The starting design was a 124-residue nanobody (VHH) that sat against loops and strands of its target, an Fe2OG dioxygenase domain-containing protein from Bacteroidota. All structures and binding outcomes described here were computed predictions, not measurements.

Target sequence: MNSFFSEDNWINWVDALSENHYVVIDNILPTEVLHDLKSSFDERVQEEQLRKAAIGTLNQKHVDRSIRGDEILWLDQNIADRRIRTFFDLADEIKQNLNRYCYLSLSGYEFHFAHYPVGTFYKRHLDQFQGRNNRLISMILYLNEDWKPEYGGQLHLFLEDGREETILPTFGRMVMFKSDVLEHEVMLTAHDRYSITGWMLYQPVGLGFLEAAPVH

Starting nanobody, numbered sequentially along its chain: QVQLQESGGGLVQAGGSLRLSCTVSGRTSNNYVMGWFRQAAGKGREFVAAMDLKIDTTYHTDSVKGRFTISKDSAKNTMYLQMNSLKPEDTAVYYCAHSDGGINAVEESDWDNWGQGTQVTVSS

The predicted pose of the binder on its target:
Amino acid sequence: MNSFFSEDNWINWVDALSENHYVVIDNILPTEVLHDLKSSFDERVQEEQLRKAAIGTLNQKHVDRSIRGDEILWLDQNIADRRIRTFFDLADEIKQNLNRYCYLSLSGYEFHFAHYPVGTFYKRHLDQFQGRNNRLISMILYLNEDWKPEYGGQLHLFLEDGREETILPTFGRMVMFKSDVLEHEVMLTAHDRYSITGWMLYQPVGLGFLEAAPVH
Amino acid sequence: QVQLQESGGGLVQAGGSLRLSCTVSGRTSNNYVMGWFRQAAGKGREFVAAMDLKIDTTYHTDSVKGRFTISKDSAKNTMYLQMNSLKPEDTAVYYCAHSDGGINAVEESDWDNWGQGTQVTVSS
Repeated sequence: MNSFFSEDNWINWVDALSENHYVVIDNILPTEVLHDLKSSFDERVQEEQLRKAAIGTLNQKHVDRSIRGDEILWLDQNIADRRIRTFFDLADEIKQNLNRYCYLSLSGYEFHFAHYPVGTFYKRHLDQFQGRNNRLISMILYLNEDWKPEYGGQLHLFLEDGREETILPTFGRMVMFKSDVLEHEVMLTAHDRYSITGWMLYQPVGLGFLEAAPVH
Repeated sequence: QVQLQESGGGLVQAGGSLRLSCTVSGRTSNNYVMGWFRQAAGKGREFVAAMDLKIDTTYHTDSVKGRFTISKDSAKNTMYLQMNSLKPEDTAVYYCAHSDGGINAVEESDWDNWGQGTQVTVSS
């Protein structure tokens, strides 16, 4: 039995996600596991494996600097590194419980290490582009030890009722939010900021001529 | 349209102080980053400092850290650069800049609007 959390925990988190379109979960993994994840990340940064995030497009040589300032490394689900495997075990449990309690037909996920260098930010955006994007739930696990409020780097969420929420990127905090609902931004950071970022993916079943709004 | 007006430049002796001001009008959003750049004669513009006006986070380039302080007065829609312990190598035209969604404060090309600049001259 490799369940990370009780049924009551999942019901509470699902309720928050359904009602508010986001949820914040602190201490999502044991501290030792979080340190192991950060160590794996640090090794890959030291080996210069990260790449600037880009918007794939026609012949682009430049990262689209109007959208995101982070550097990333996509993670392979079949990776041998046990430090990263534990994160994928958590992701599997999250996917199963979102399907069970939110009646989502999630079929997979994708995750990457993300690093925001000092002086970077990410302007207000929506993770799901117009049309039939399969990204349903955005997820961020923060790996920043001893983060102080004056460092900046908050995730800022723009709620549908006009409220705004600001979330510090503290160690072991996970944020999940609906990719097609909540606009958000990453605020200016005065310190290097590390996370695992990704999405739970949905593939529509039986869609024929029916259109989800909006379209191209 | 965002418009920026700098003031407070001038001539000062080495070791002296100046405070630059940048008044902002024509706002485009509630969440934006402002900053200061400088351009010495014959050189490109270089980053000096930035501030996120919503959360008050600041970032200064290493060569001015501890000597320069970026700050704001929200009631006056004004950003400041307090420059202490000035050195002759701080001589430059100082520009304020505004970004409503850039991604890297140190990159000149990530800024949407610029002021006209104000000359700071530090004599030895």

In the binder's CDR1, Asn31 hydrogen-bonded to target Glu185, and Val33 rested on target Phe121. In CDR2, Asp52 met target Leu188, Ile55 met target Met187, and Lys54 lay along target His156 and Met187 while forming a salt bridge with target Glu164. Further along, Thr57 hydrogen-bonded to the backbone of target Gly152, and Tyr59 covered target Val118 and Gly119. In CDR3, Ile103 and Ala105 made backbone-to-backbone hydrogen bonds with target Phe121 and Gly119, respectively. Ile103 also touched target Ser66, and Asn104 leaned on target Thr120.

## Round 1: N104R

In the model, N104R rendered the binder less sticky toward the target. The compact, neutral asparagine in CDR3 had rested against target Thr120, whereas the variant with a long, charged arginine could not be placed reliably. That left no new contacts to explain the loss, and the starting sequence remained the working design.

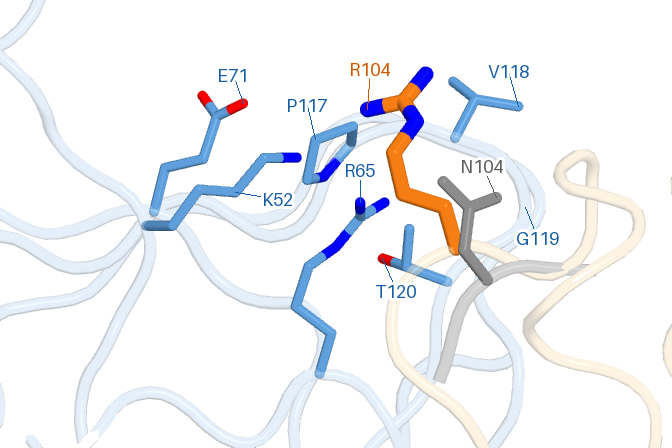
N104R near target Glu71 and Thr120, with the old side chain in gray, the new one in orange and target residues in blue. Only one of the repeated predictions is pictured each time, with dashes for its possible hydrogen bonds; the text counts only contacts that most of the models share.

## Round 2: Y59N

The prediction was that Y59N weakened binding. The CDR2 tyrosine had spread over target Val118 and Gly119, and with asparagine no dependable pose emerged. The shorter side chain may have been unable to reach that patch, and the mutation was dropped.

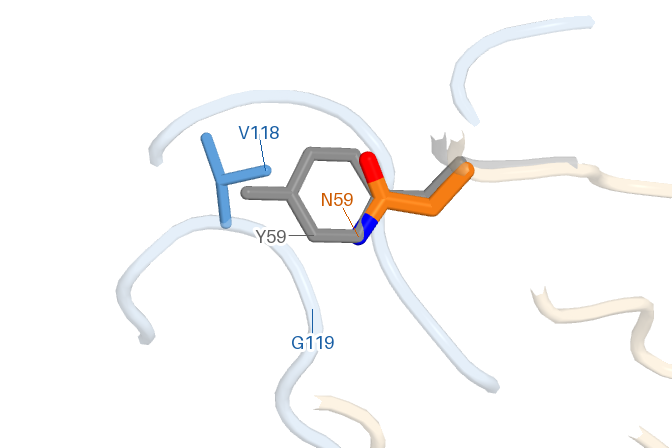
Y59N beside target Val118 and Gly119.

## Round 3: Y32F and K54R

With Y32F and K54R in place, predicted binding rose sharply. Position 32 in CDR1 had no lasting target contact with either ring. In CDR2, Arg54 stayed against target Met187, left target His156, and formed a salt bridge with target Glu185 in place of lysine's bridge to Glu164. Elsewhere, binder Thr57 gained a hydrogen bond to the backbone of target Glu150, binder Ser99 settled on target Phe121, and binder Asp52 left target Leu188.

Arginine's flat guanidinium group pairs well with a carboxylate, which may have helped, although this round did not separate the mutations. Both entered the working design.

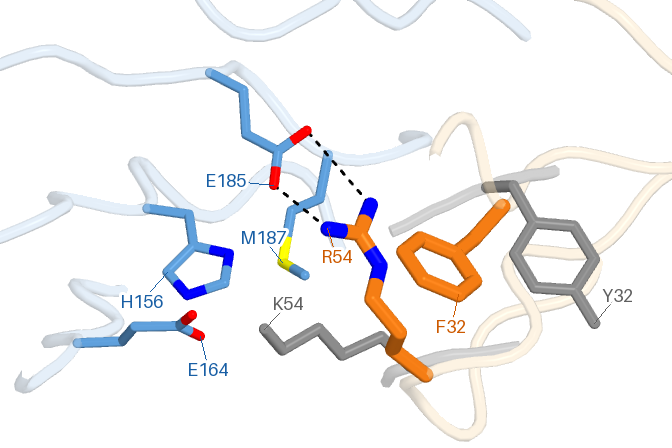
K54R and Y32F, with target His156, Glu164, Glu185 and Met187.

## Round 4: D100F

D100F made the modelled binder far less sticky. Asp100 in CDR3 had only grazed target Lys123, yet the phenylalanine variant found no convincing position. So light a contact explained little, though a bulky ring might have disturbed the loop's shape. Aspartate was retained.

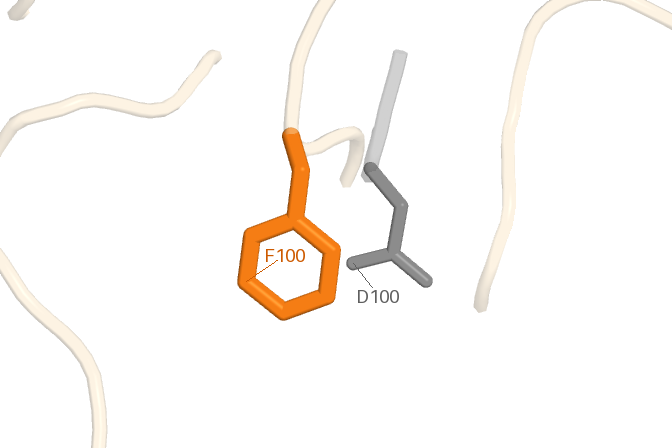
D100F laid onto the earlier design's pose, with no target residue close enough to draw.

## Round 5: Y59Q and I103R

Y59Q and I103R together were predicted to leave binding about the same. In CDR2, Gln59 still reached target Val118 but no longer Gly119. In CDR3, Arg103 kept the backbone hydrogen bond with target Phe121 and gave up isoleucine's contact with target Tyr122. Binder Ser99 also slipped off target Phe121.

Backbone bonding does not require a particular side chain, which may explain the tolerance at position 103, and glutamine's extra length over asparagine may have helped at 59. Neither mutation was carried forward.

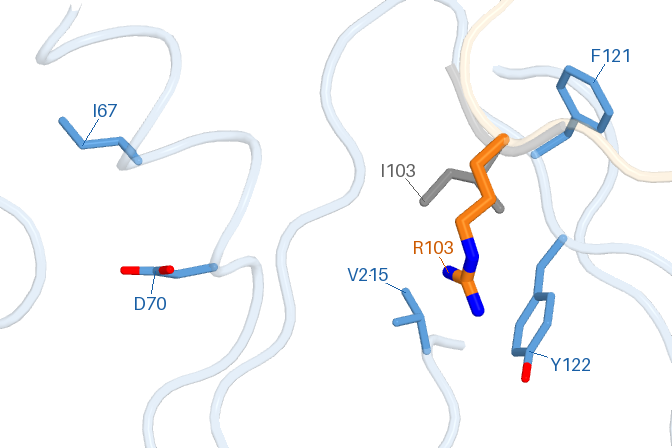
I103R among target Ile67, Asp70, Phe121 and Tyr122.

## Round 6: M51E

With M51E in place, computed binding fell steeply. The CDR2 methionine had just brushed target Leu188, and the glutamate variant had no trustworthy pose. A negative charge may have been unwelcome near this nonpolar spot, or may have unsettled CDR2 itself. The working design kept methionine.

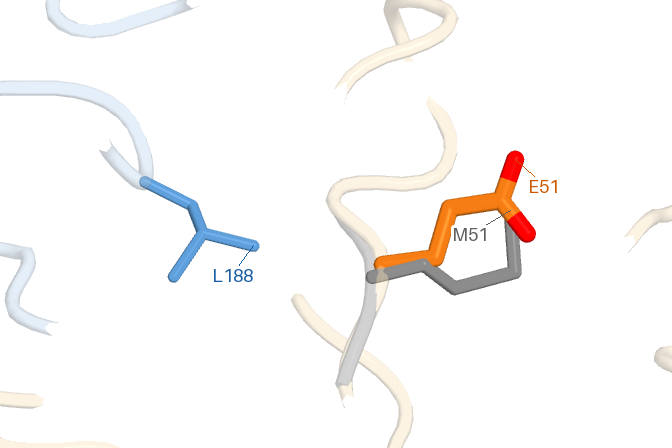
M51E next to target Leu188.

## Round 7: T57I

In the prediction, T57I rendered the binder much less sticky. Thr57 in CDR2 had hydrogen-bonded to the backbone of target Glu150 and Gly152 while nestling against target Tyr151, Gly152 and Ala190. The isoleucine variant could not be confidently seated. Isoleucine is branched like threonine but is larger and lacks the hydroxyl, so it probably left backbone groups without a partner in a close-fitting site. Threonine stayed.

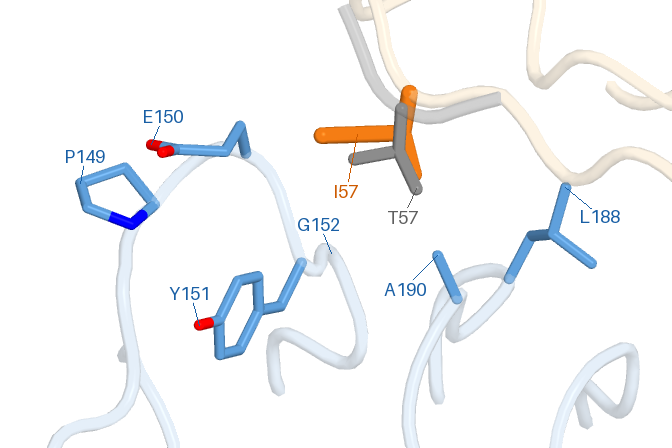
T57I with target Glu150, Tyr151, Gly152 and Ala190.

## Round 8: S109E

The model suggested that S109E left binding essentially unchanged. Neither serine nor glutamate at this CDR3 position held a contact with the target, so the added charge was probably too remote to matter. The mutation was not adopted.

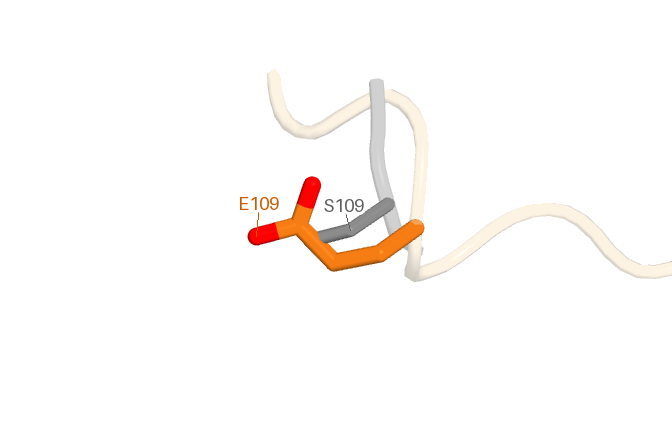
S109E, with no target residue near enough to show.

## Round 9: Y59R

Once Y59R was introduced, predicted binding dropped a long way. The CDR2 tyrosine's contact with target Val118 and Gly119 gave way to an uncertain pose. Arginine had ample reach, but its charge probably suited this uncharged patch poorly. The working design kept tyrosine.

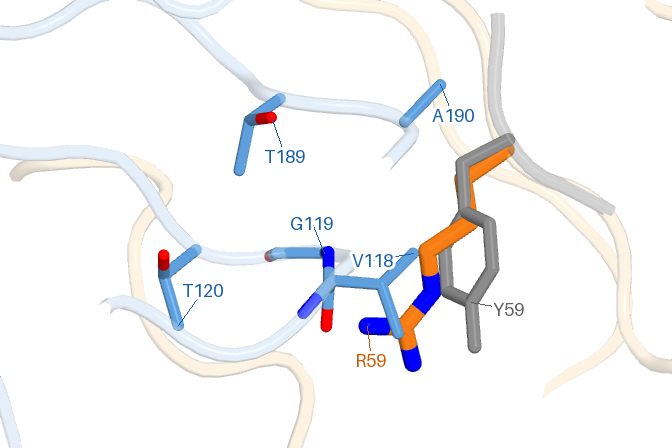
Y59R laid onto the earlier design's pose, near target Val118, Gly119 and Thr120.

## Round 10: M51R and T57S

M51R and T57S, both in CDR2, made the binder less sticky in the model. Arg51 only skimmed target Leu188, as methionine had. Ser57 hydrogen-bonded to the backbone of target Tyr151, but lost threonine's bonds to target Glu150 and Gly152 and its surrounding packing. Binder Ile103 picked up contacts with target Ile67, Arg68 and Gly69, while binder Ser99 left target Phe121.

Threonine's methyl group may have both filled the site and oriented the hydroxyl, although Arg51 could have shared the blame. Both mutations were set aside.

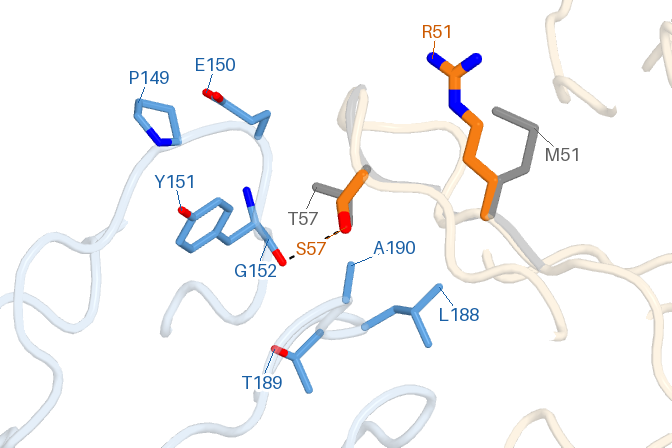
T57S and M51R, with target Glu150, Tyr151, Gly152 and Leu188.

## Round 11: V33T and G101S

The prediction was that V33T with G101S weakened binding. Thr33 in CDR1 lay on target Phe121 as valine had, and Ser101 in CDR3 pressed against target Lys123, which glycine had scarcely reached. The contacts alone did not explain the decline. A hydroxyl beside an aromatic ring, or the loss of glycine's backbone freedom, might have been costly. Neither mutation was kept.

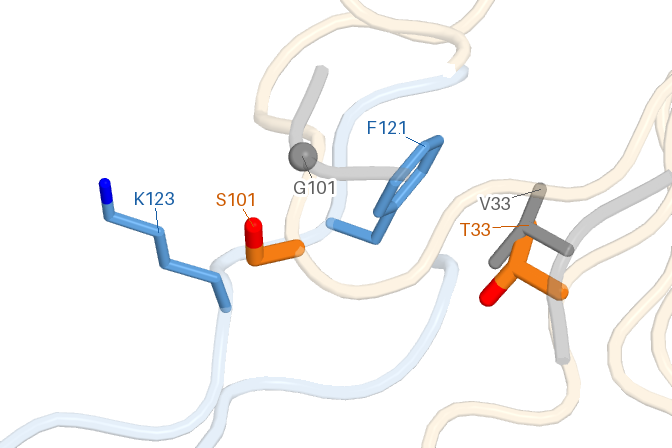
V33T and G101S beside target Phe121 and Lys123.

## Round 12: N104R

With N104R in place, now alongside Y32F and K54R, predicted binding rose. This CDR3 position exchanged asparagine's contact with target Thr120 for a salt bridge to target Glu71. The same mutation had hurt in round 1, so its value depended on the rest of the binder. Perhaps a better-anchored CDR2 now held the arginine within reach of its acidic partner. N104R joined the working design.

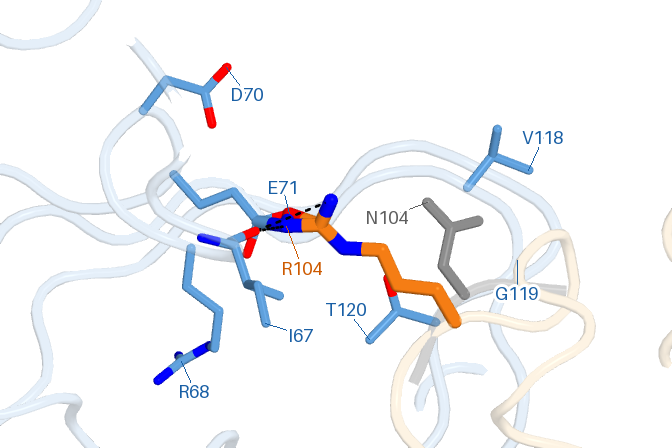
N104R with target Arg68, Asp70, Glu71 and Thr120.

## Round 13: A50E and G102L

A50E and G102L rendered the modelled binder far less sticky. Ala50 in CDR2 had made glancing contact with target Leu188, as had Gly102 in CDR3 with target Phe121, Tyr122 and Lys123. The variant had no reliable pose. Either small residue may have occupied a space too tight for a larger one, and glutamate also brought charge toward a leucine. Both mutations were dropped.

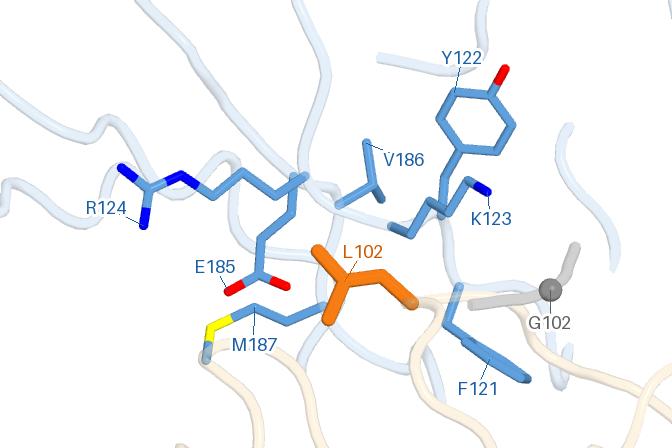
G102L laid onto the earlier design's pose, near target Phe121, Tyr122, Lys123 and Glu185.

## Round 14: R54E and S99F

R54E and S99F were predicted to weaken binding greatly. Arg54 in CDR2 had paired with target Glu185, and Ser99 in CDR3 had touched target Phe121, but the variant could not be placed with confidence. Reversing the charge probably turned attraction into repulsion, and the new phenylalanine may have crowded the target's ring. Their effects could not be separated, and neither was retained.

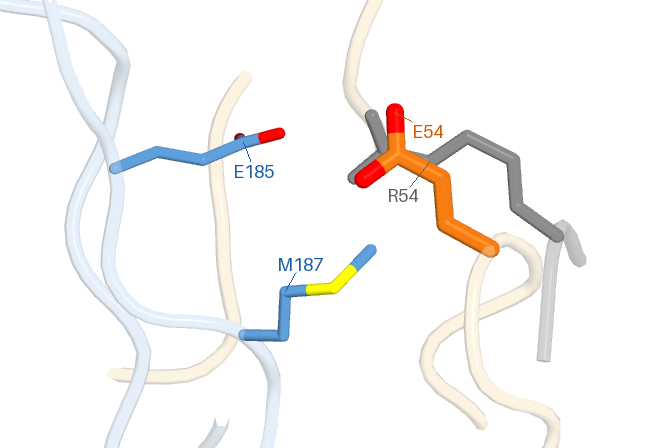
R54E laid onto the earlier design's pose, beside target Glu185 and Met187.

## Round 15: Y59F and A105N

With Y59F and A105N in place, computed binding fell sharply. Tyr59 in CDR2 had covered target Val118 and Gly119, while Ala105 in CDR3 had sat against that same glycine and shared a backbone hydrogen bond with it. No credible pose remained. Asparagine may have been too large for so close an approach, or the tyrosine hydroxyl may have mattered. The working design was unchanged.

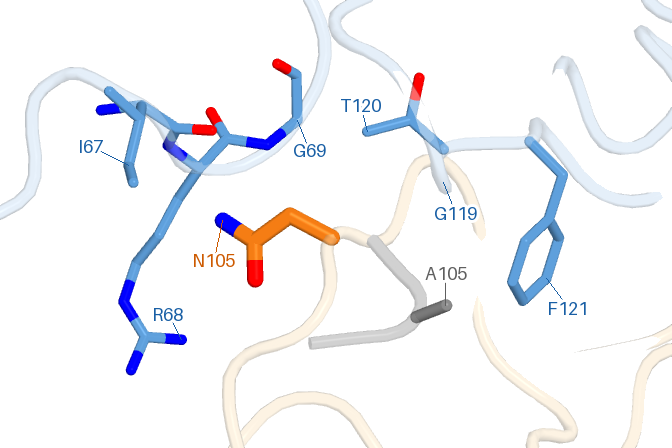
A105N near target Gly119, Thr120 and Phe121.

## Round 16: R54K

In the model, the reversion R54K made the binder much less sticky. The CDR2 arginine had bridged to target Glu185, and with lysine the pose became uncertain. Because binder Phe32 stayed, this round isolated the value of Arg54 and supported its role in the round 3 gain. Positive charge alone seemed insufficient, with arginine's reach and hydrogen-bonding geometry the likely difference. Arginine was kept.

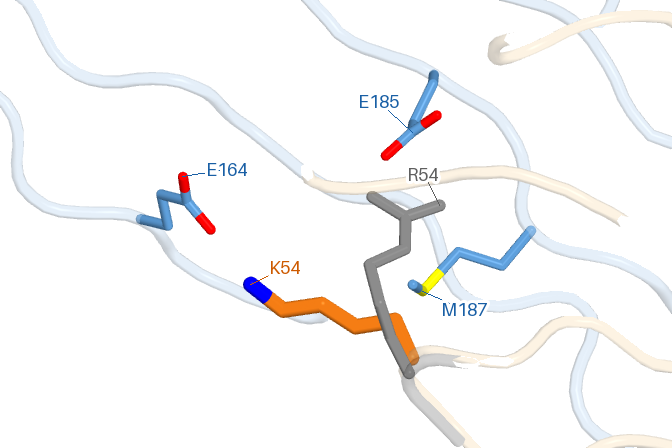
R54K laid onto the earlier design's pose, with target Glu164, Glu185 and Met187.

## Round 17: G101R

The prediction was that G101R weakened binding severely. Gly101 in CDR3 had lightly brushed target Phe121 and Lys123, and the arginine variant found no dependable position. A large positive side chain could have crowded this spot, repelled the target's lysine or restricted the loop. Glycine stayed.

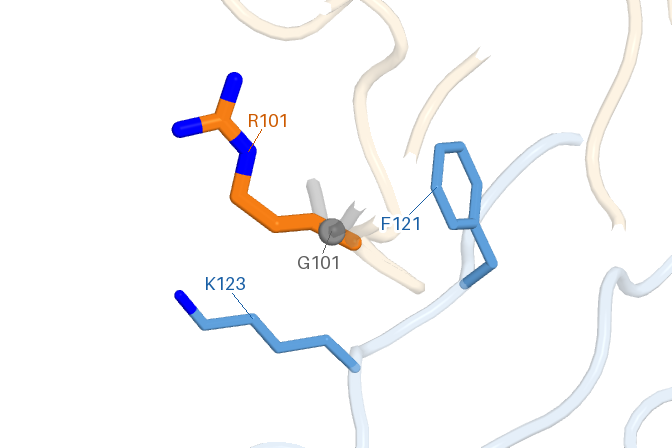
G101R laid onto the earlier design's pose, beside target Phe121 and Lys123.

## Round 18: S99T and I103N

With S99T and I103N in CDR3, predicted binding rose. Thr99 kept serine's contact with target Phe121. Asn103 preserved the backbone hydrogen bond to that residue but lay against target Arg68, whereas isoleucine had leaned on target Tyr122. Binder Arg54 also gained a hydrogen bond to target His156.

The added methyl may have fitted the aromatic ring better, and a polar amide may have suited the target's arginine, but neither mutation was tested alone. Both entered the working design.

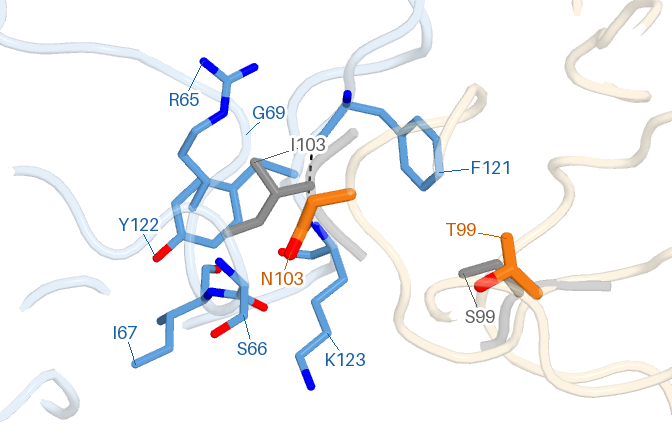
I103N and S99T, with target Ser66, Ile67, Phe121 and Tyr122.

## The final design

The best design overall came from round 18. It carried Y32F, K54R, S99T, I103N and N104R, had a confidently modelled interface, and was predicted to bind far better than the start.

Final sequence: QVQLQESGGGLVQAGGSLRLSCTVSGRTSNNFVMGWFRQAAGKGREFVAAMDLRIDTTYHTDSVKGRFTISKDSAKNTMYLQMNSLKPEDTAVYYCAHTDGGNRAVEESDWDNWGQGTQVTVSS

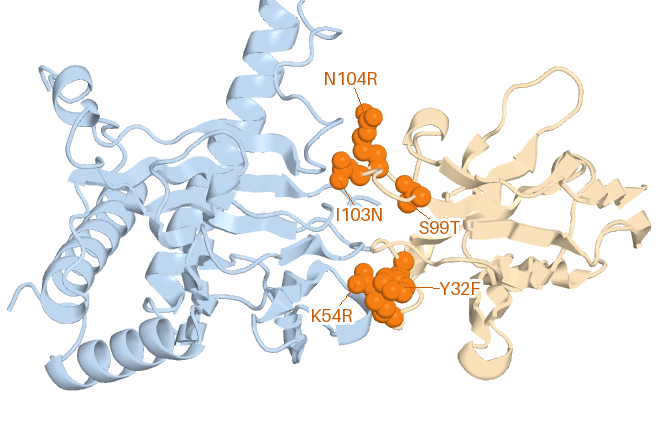
The whole final complex, with the target in pale blue, the binder in pale orange and side chains that differ from the start as orange spheres.

## What the target wanted from a binder

In CDR2, the predictions favored arginine at 54, pairing with target Glu185, hydrogen-bonding to target His156 and joining binder Ile55 against target Met187. They favored threonine at 57, whose small size and hydroxyl appeared to suit the target backbone at Glu150 and Gly152. Binder position 59 seemed to need an uncharged side chain long enough to reach target Val118, with tyrosine retained and glutamine tolerated in one pairing.

In CDR3, the favored designs kept backbone hydrogen bonds from 103 and 105 to target Phe121 and Gly119. Position 103 accepted varied side chains, and the best design had asparagine there and alanine at 105. Compact binder residues, Thr99 and CDR1's Val33, rested on target Phe121. Arginine at binder position 104 helped only after Y32F and K54R, and its bridge to target Glu71 was not among the final design's steady contacts.

The predictions disfavored lysine at binder position 54, isoleucine at 57, asparagine or arginine at 59, and variants that added charge at 50 or 51 or bulk at 100 to 102. The residues at 50, 51 and 100 to 102 hardly touched the target, yet every variant that changed one was predicted to bind worse.